Interviewer: The target is the bacterial RNA polymerase sigma factor SigV: MIMNVYLVYQKYNKDFVSFAKSITYNEDRAVDLVQDTYVAALEREEIFANMNEYQIKGWFFTTIKNKNIDNIRKQAKLTYLENDEIFEGYGDFEESAVIRILLEKLPPNNRRVLLLKYKMSLNSSEIGKILGISPSTVRSRLSASLKILKNRLWEE

The starting minibinder is: MTEKESLRDFLQMADSGVASFRRRAERSDDPEEIAGSRASANFLAGIAADVREQFPPLVAEIDREEAQ

Folding the sequences together gives this model.
């Protein structure tokens, strides 16, 4: 039982870390997510009794993604009450005039949806859970944001 | 400026920016710069892809004109 989880963790560790890096853009946080996922697996090892190697691997990827979403939600909760702009700094990416101009064209609520979608690679359901709004509202804000960017980029 | 002209300008800027960030990531030996440049490229490419999907008739006109 525990050996199967350990073997999957050992065999696919590099893949898990690489995936975690792709969604956190931060090596230390990626390693922590993968380690937290392994700890979670050990706490619930009985659920893997009837899983094959590939089902366990899938559980790891899903759990890594879900733990990252939970971290973003906790951070948004802590900073949303104080300042919407703090959430926009979650994760680092190479700053440029182009990205700054794009973000400055958007109202704050639209900017948050854009960042969660394209910086954090979340879908509308995941974004809705973080922001406390429906997936339909997320899609509507995203559509409106793209229209704003298309129409207003060079007007200033 | 027409809606089509604005879209063309946006897509040209986005495509150029994506290429620039990807080149920076490819030439860098700094892990933070590589990760940041890839994140920036993915961000801009994702926006551009979804803009293309949201305005198909305008994109089709632009693509036809660029092929001439």
């Amino acid at each position: 039982m525990i050996m199967n989880v350990y073997l999957v963790y050992q065999k696919y560790n590099k893949d898990f870390v690489s995936f975690a890096k792709s969604i956190t853009y931060n090596e230390d946080r990626a390693v922590d997510l993968v380690q937290d996922t392994y700890v979670a697996a050990l706490e619930r090892e009985e659920i893997f009794a009837n899983m094959n190697e590939y089902q366990i691997k899938g559980w790891f990827f899903t759990t890594i993604k879900n733990k990252n979403i939970d971290n973003i939600r906790k951070q948004a909760k802590l900073t949303y009450l104080e300042n919407d702009e703090i959430f926009e700094g979650y994760g680092d990416f190479e700053e440029s005039a182009v990205i700054r101009i794009l973000l400055e064209k958007l109202p704050p609520n639209n900017r948050r949806v854009l960042l969660l979608k394209y910086k954090m690679s979340l879908n509308s359901s995941e974004i809705g859970k973080i922001l406390g709004i429906s997936p339909s509202t997320v899609r509507s804000r995203l559509s409106a944001s793209l229209k704003i960017l298309k129409n207003r980029l060079w007007e200033e | 400026m027409t809606e089509k002209e604005s879209l063309r300008d946006f897509l040209q800027m986005a495509d150029s920016g994506v290429a620039s960030f990807r080149r920076r990531a490819e030439r860098s030996d700094d892990p933070e710069e590589i990760a940041g440049s890839r994140a920036s490229a993915n961000f801009l490419a994702g926006i551009a892809a979804d803009v293309r999907e949201q305005f198909p008739p305008l994109v089709a006109e632009i693509d036809r004109e660029e092929a001439q």

Designer: All structures and effects here come from computation, not from experiment.

Interviewer: The first trial combines E3->I and N42->Q. Is that a stronger predicted binder than the starting design, our first reference, or a weaker one?

Designer: A far weaker one, with no reliable placement on the target. In the reference, E3 on the binder's first helix forms a salt bridge with the target's K150, while N42 on the second only grazes the target's Y25. Isoleucine cannot pair charges, which may explain the loss, but neither mutation is isolated.

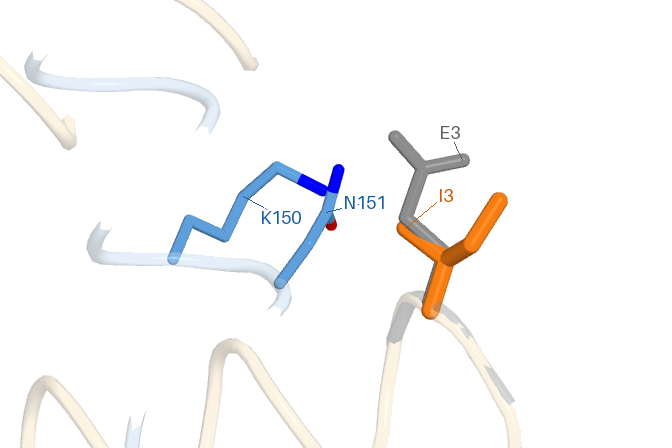
E3->I near the target's K150 and N151, overlaid on the earlier pose, with the old side chain gray, the new one orange and target residues blue. Dashes in these pictures mark polar contacts in a single prediction; the discussion ignores those that don't recur across predictions.

Interviewer: Does F10->L improve the predicted affinity?

Designer: Yes, and this becomes the reference. On the first helix, leucine keeps phenylalanine's packing against the target's L149 and L153 but gives up L102. The binder's S6 gains a hydrogen bond to the backbone of the target's K150, and the binder's F43 changes packing partners. The smaller side chain may let the helices settle better.

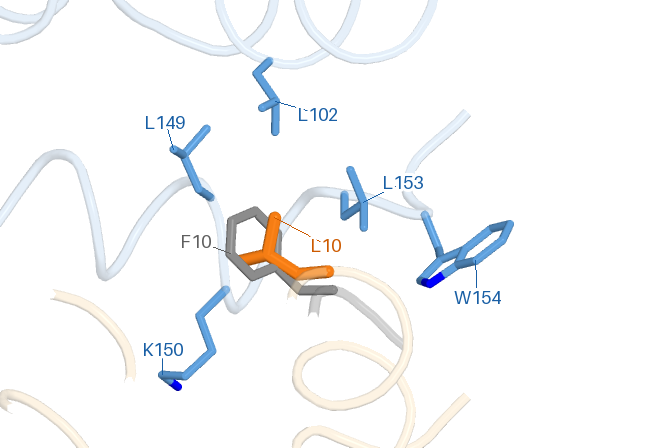
F10->L with the target's L102, L149 and L153.

Interviewer: Is L7->P bad news for binding?

Designer: Very bad news in the prediction, so the reference stands. L7 rests against the target's K150, whereas the variant finds no dependable pose. Proline lacks a backbone amide hydrogen and probably disrupts the first helix.

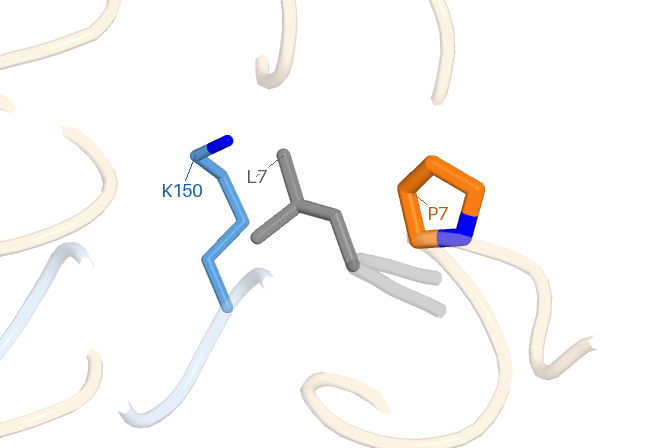
L7->P beside the target's K150, overlaid on the earlier pose.

Interviewer: If we make D15->R and E33->R, do we lose affinity?

Designer: No, predicted affinity is about the same, and neither is kept. Binder position 15 has no lasting target contact either way. On the second helix, R33 turns a like-charge encounter with the target's E94 into a salt bridge, but the binder's R24 stops packing on E94, perhaps offsetting the benefit.

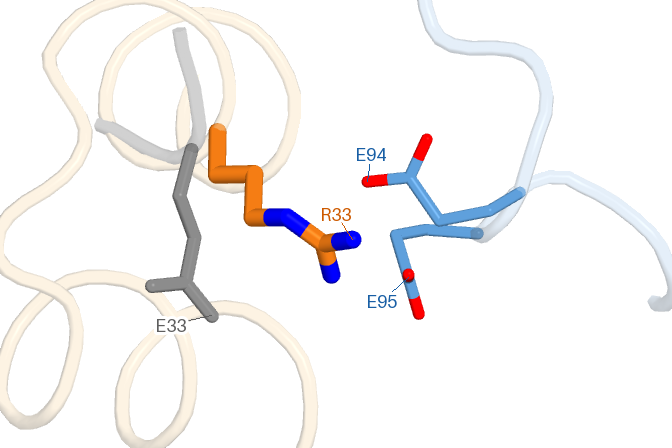
E33->R with the target's E94 and E95.

Interviewer: With D9->T and Q54->W, would binding suffer?

Designer: Yes, it is predicted to suffer, so both are dropped. Threonine still touches the target's W154 but loses aspartate's hydrogen bond to it. On the second helix, tryptophan packs on the target's S143 and L146 as Q54 does, without glutamine's hydrogen bonds to S143. The binder's I47 and V51 also lose contacts. Either mutation could be responsible.

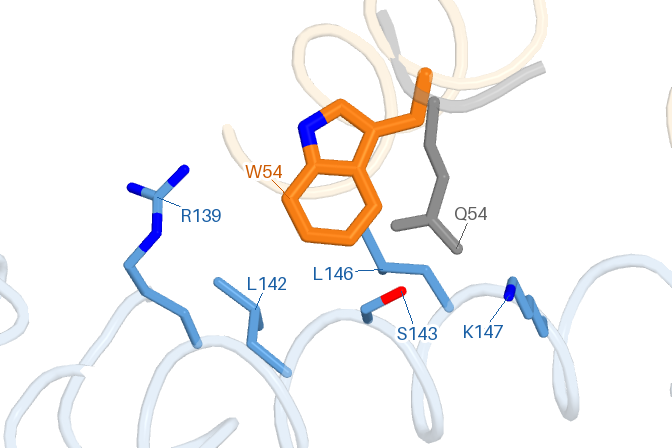
Q54->W with the target's S143, L146 and K147.

Interviewer: Assume D50->F is introduced. Is binding predicted to drop?

Designer: Yes, steeply, and the mutation is discarded. D50, on the second helix, lies against the target's Y118 and hydrogen-bonds to it. Phenylalanine is bulkier and cannot accept that bond, which may be why no convincing complex emerges.

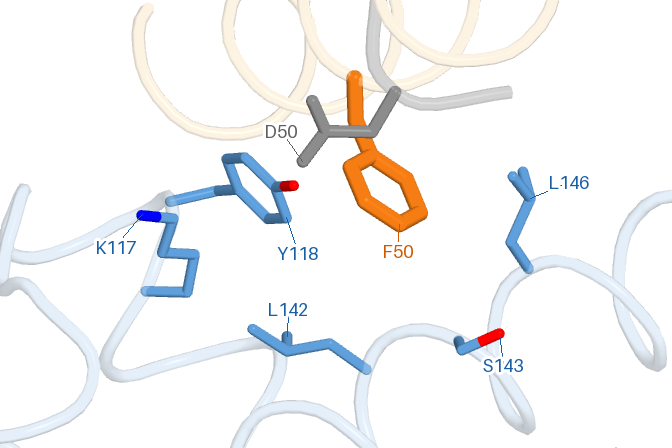
D50->F with the target's K117, Y118 and L146.

Interviewer: Does E3->K give a stronger or a weaker binder than the reference?

Designer: A much weaker one by prediction, so E3 stays. The salt bridge to the target's K150 disappears, and the new lysine only brushes K150 and N151. Both replacements of E3 remove its negative charge, which suggests that this pairing matters.

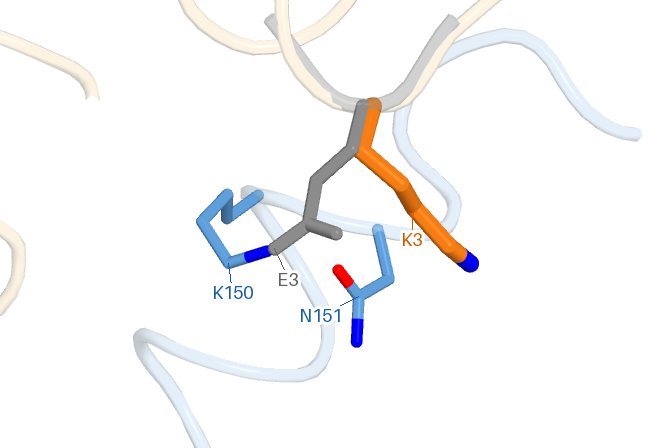
E3->K with the target's K150 and N151.

Interviewer: Does S6->A improve affinity?

Designer: No, computed affinity is steady, and the reference is unchanged. Alanine loses serine's hydrogen bond to the backbone of the target's K150 and makes only glancing contact with K150 and W154. That bond appears dispensable.

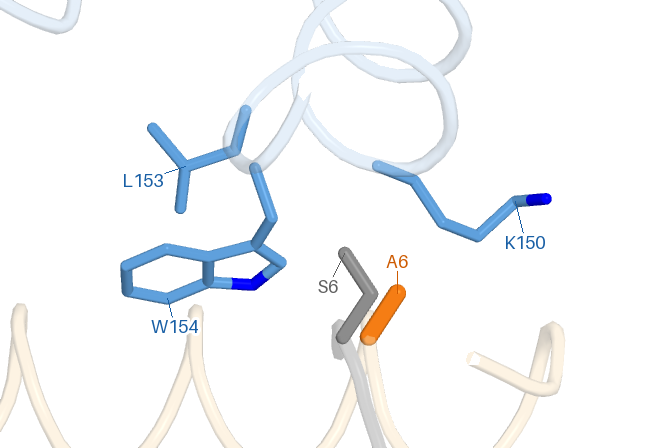
S6->A with the target's K150, L153 and W154.

Interviewer: Is L7->F bad news for binding?

Designer: Yes, the predicted loss is large, and we keep leucine. Phenylalanine still packs on the target's K150, but the binder's S6 and Q54 lose hydrogen bonds to the target's backbone, and its I47 leaves the target's L149. The ring probably disturbs the seating of both helices.

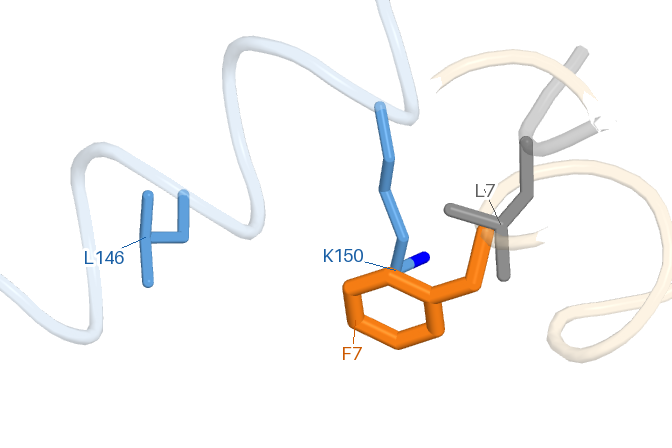
L7->F with the target's L146 and K150.

Interviewer: If we make D9->G, do we lose affinity?

Designer: No, we are predicted to gain it, and this is the new reference. Aspartate packs against the target's W154 and hydrogen-bonds to it, while glycine hardly reaches it. Elsewhere, the binder's S40 and F43 pick up packing on the target's E94 and K119, respectively, and other contacts fade. These changes don't clearly explain the gain.

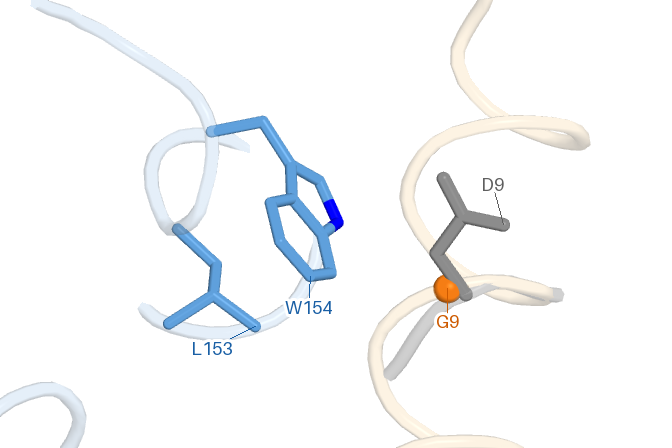
D9->G with the target's L153 and W154.

Interviewer: Would binding suffer with S6->K?

Designer: No, it is expected to hold steady, and the mutation isn't kept. Lysine trades hydrogen bonds with the target's K150 and W154 for packing against the same residues. With alanine also neutral, this position seems tolerant.

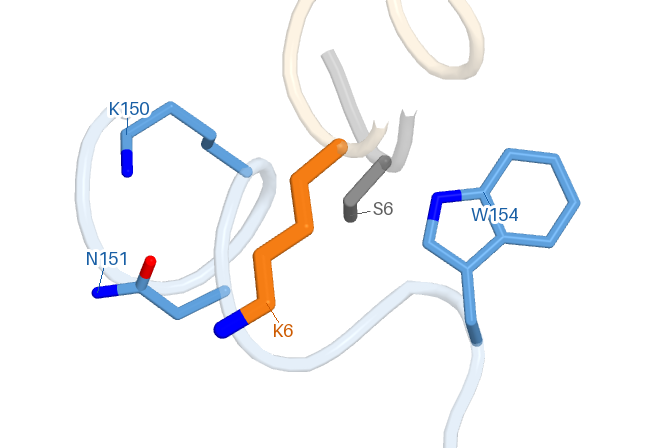
S6->K with the target's K150, N151 and W154.

Interviewer: Assume S40->Y is introduced. Is binding predicted to drop?

Designer: No, it is predicted to stay level, so the reference holds. On the second helix, serine hydrogen-bonds to the backbone of the target's E94. Tyrosine bonds to the backbone of D92 instead and packs on the target's F93, S96 and I99. The binder's F21 and G36 lose their contacts with E94, so gains and losses may cancel.

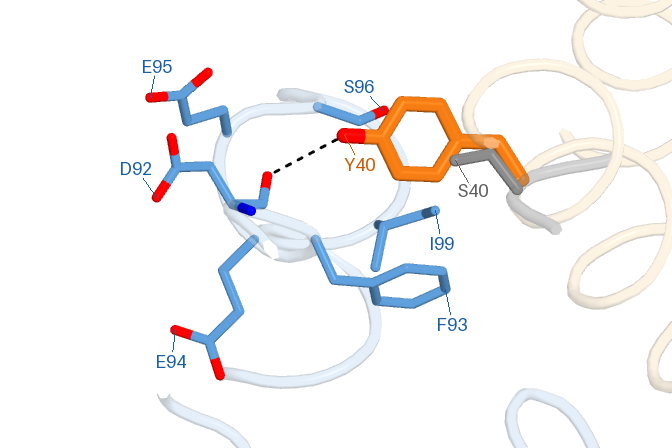
S40->Y with the target's D92, F93, E94, S96 and I99.

Interviewer: Is the G36->R variant stronger or weaker than the reference?

Designer: Neither; it is modelled to bind equivalently, and we keep glycine. Arginine preserves this second-helix position's backbone hydrogen bond with the target's E94, adds a salt bridge to it, and packs along D92 to E94. As with the binder's R33, pairing with E94 brings no net gain, perhaps because water competes for these charges.

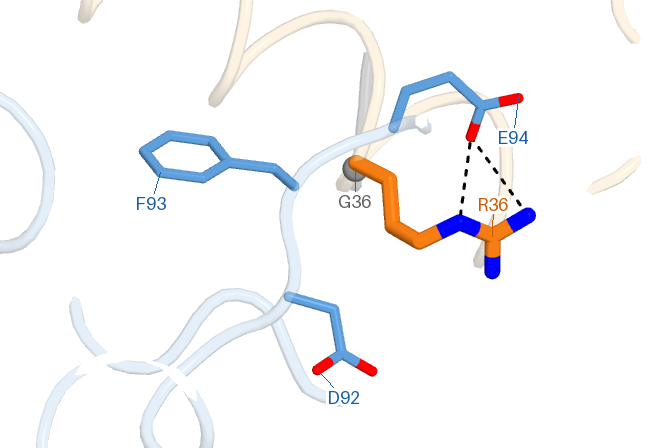
G36->R with the target's D92, F93 and E94.

Interviewer: Does M13->V improve affinity?

Designer: No, predicted affinity barely moves, so methionine stays. From the first helix, M13 reaches the target's V98, L102 and L153. The shorter valine keeps V98 and exchanges the leucines for W154. This patch seems to accept hydrophobic side chains of different lengths.

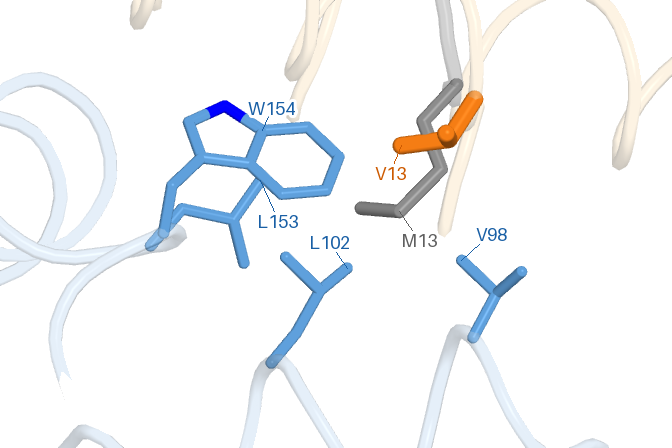
M13->V with the target's V98, L102, L153 and W154.

Interviewer: Is D50->Y bad news for binding?

Designer: Yes, computed binding falls sharply, and aspartate stays. Its hydrogen bond and packing with the target's Y118 give way to a complex too uncertain to interpret. Tyrosine's hydroxyl does no more here than plain phenylalanine, suggesting a need for aspartate's compact shape or charge.

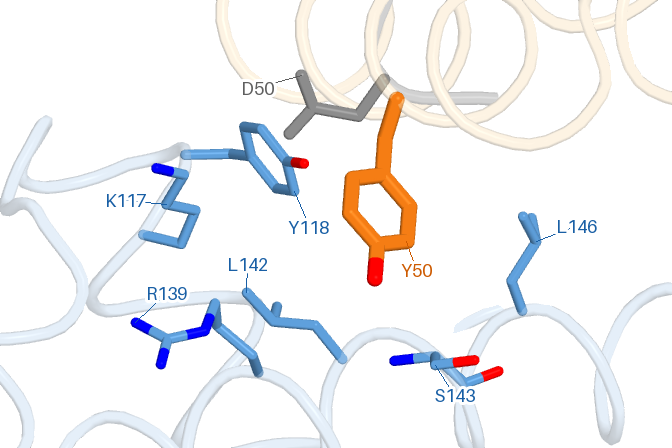
D50->Y with the target's K117, Y118 and L146.

Interviewer: If we make F21->Y and S40->Y together, do we lose affinity?

Designer: No, predicted affinity rises, and both enter the reference. On the first helix, F21 packs on the target's E94, S96 and I99, whereas Y21 concentrates on S96 and hydrogen-bonds to it. Y40 gives up serine's contacts with E94 to lie against the target's F93, S96 and I99. The pose shifts, and the binder's M13 reaches the target's I101. Since S40->Y alone is neutral, the gain may come from Y21 or from the tyrosines cooperating.

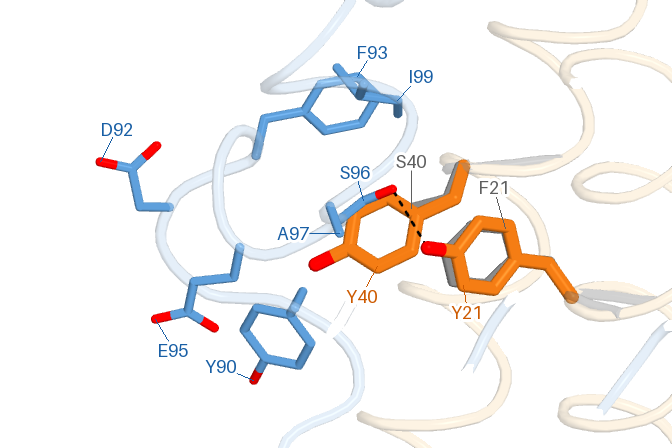
F21->Y and S40->Y with the target's F93, S96 and I99, with the old binder overlaid on the new pose.

Interviewer: Would binding suffer with Q54->R?

Designer: Yes, badly, according to the prediction, so glutamine remains. Arginine still hydrogen-bonds to the target's S143 but loses the bond to its backbone and the packing against it. The pose moves, and the binder's M13 and Y21 lose some packing. Given the tryptophan variant too, glutamine's length and amide seem particularly suited to S143.

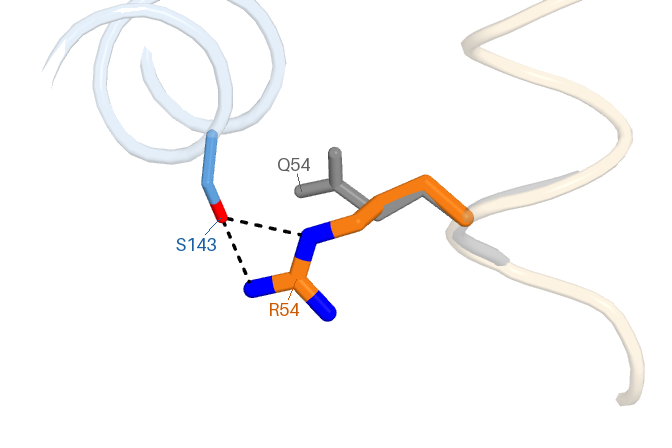
Q54->R with the target's S143, with the old binder overlaid on the new pose.

Interviewer: Assume G36->N and D50->V are introduced. Is binding predicted to drop?

Designer: Yes, drastically, with no trustworthy pose, and neither is kept. G36 now only skims the target's G89 and Y90, while D50 hydrogen-bonds to the target's Y118, which valine's side chain cannot do. The other D50 variants make valine the likelier cause, though this pair doesn't isolate it.

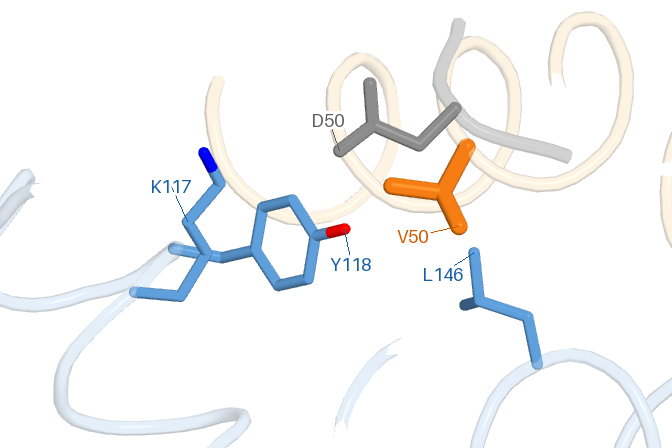
D50->V with the target's K117, Y118 and L146, overlaid on the earlier pose.

Interviewer: Do V51->F and F55->S give a stronger or a weaker binder?

Designer: A far weaker one in the model, without a credible pose, so the reference stands. V51, on the second helix, packs on the target's L146, and F55, in the following loop, covers L146, K147 and K150. Phenylalanine may crowd the first site while serine leaves the second bare, but their effects can't be separated.

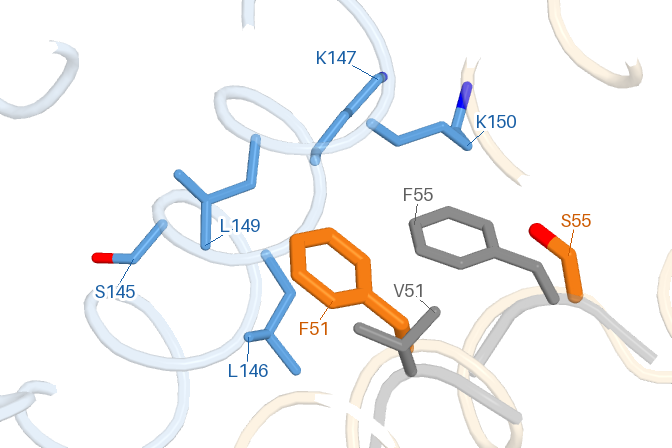
V51->F and F55->S with the target's L146, K147 and K150, overlaid on the earlier pose.

Interviewer: Which design comes out best overall?

Designer: The one carrying D9->G, F10->L, F21->Y and S40->Y, which has a confidently modelled interface and is predicted to bind far better than the start: MTEKESLRGLLQMADSGVASYRRRAERSDDPEEIAGSRAYANFLAGIAADVREQFPPLVAEIDREEAQ

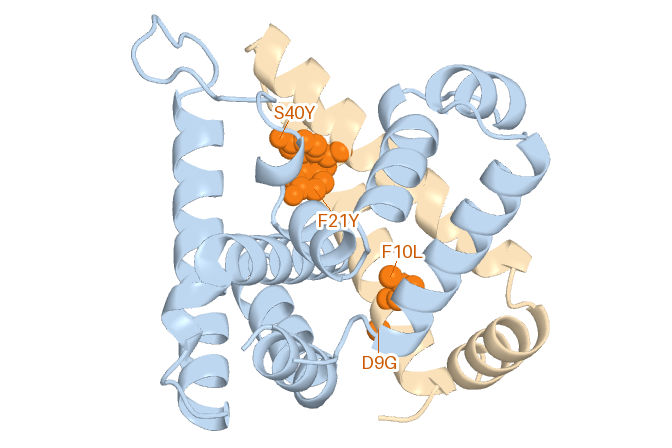
The whole final complex, with the target pale blue, the binder pale orange and the side chains that differ from the start as orange spheres.

Interviewer: What does this target want from a binder?

Designer: The predictions favor hydrophobic packing framed by well-fitted polar contacts. The binder's polar anchors appear to be E3, an acid for the target's K150; D50, a compact hydrogen-bond acceptor for Y118; and Q54, an amide for S143.

For packing, they favor leucine over phenylalanine at binder positions 7 and 10, facing the target's K150 and its L149 and L153, along with glycine at 9 and tyrosines at 21 and 40 together around the target's S96. The binder's V51 and F55 look worth preserving over the target's L146. Its F43, L44 and I47 supply further hydrophobic contact, though no trial changes them.

Binder positions 6 and 13 allow some variety, and new salt bridges to the target's E94 bring no predicted benefit. The things to avoid are proline or an aromatic ring at binder position 7, a positive charge at 3, hydrophobic replacements at 50 and larger side chains at 54.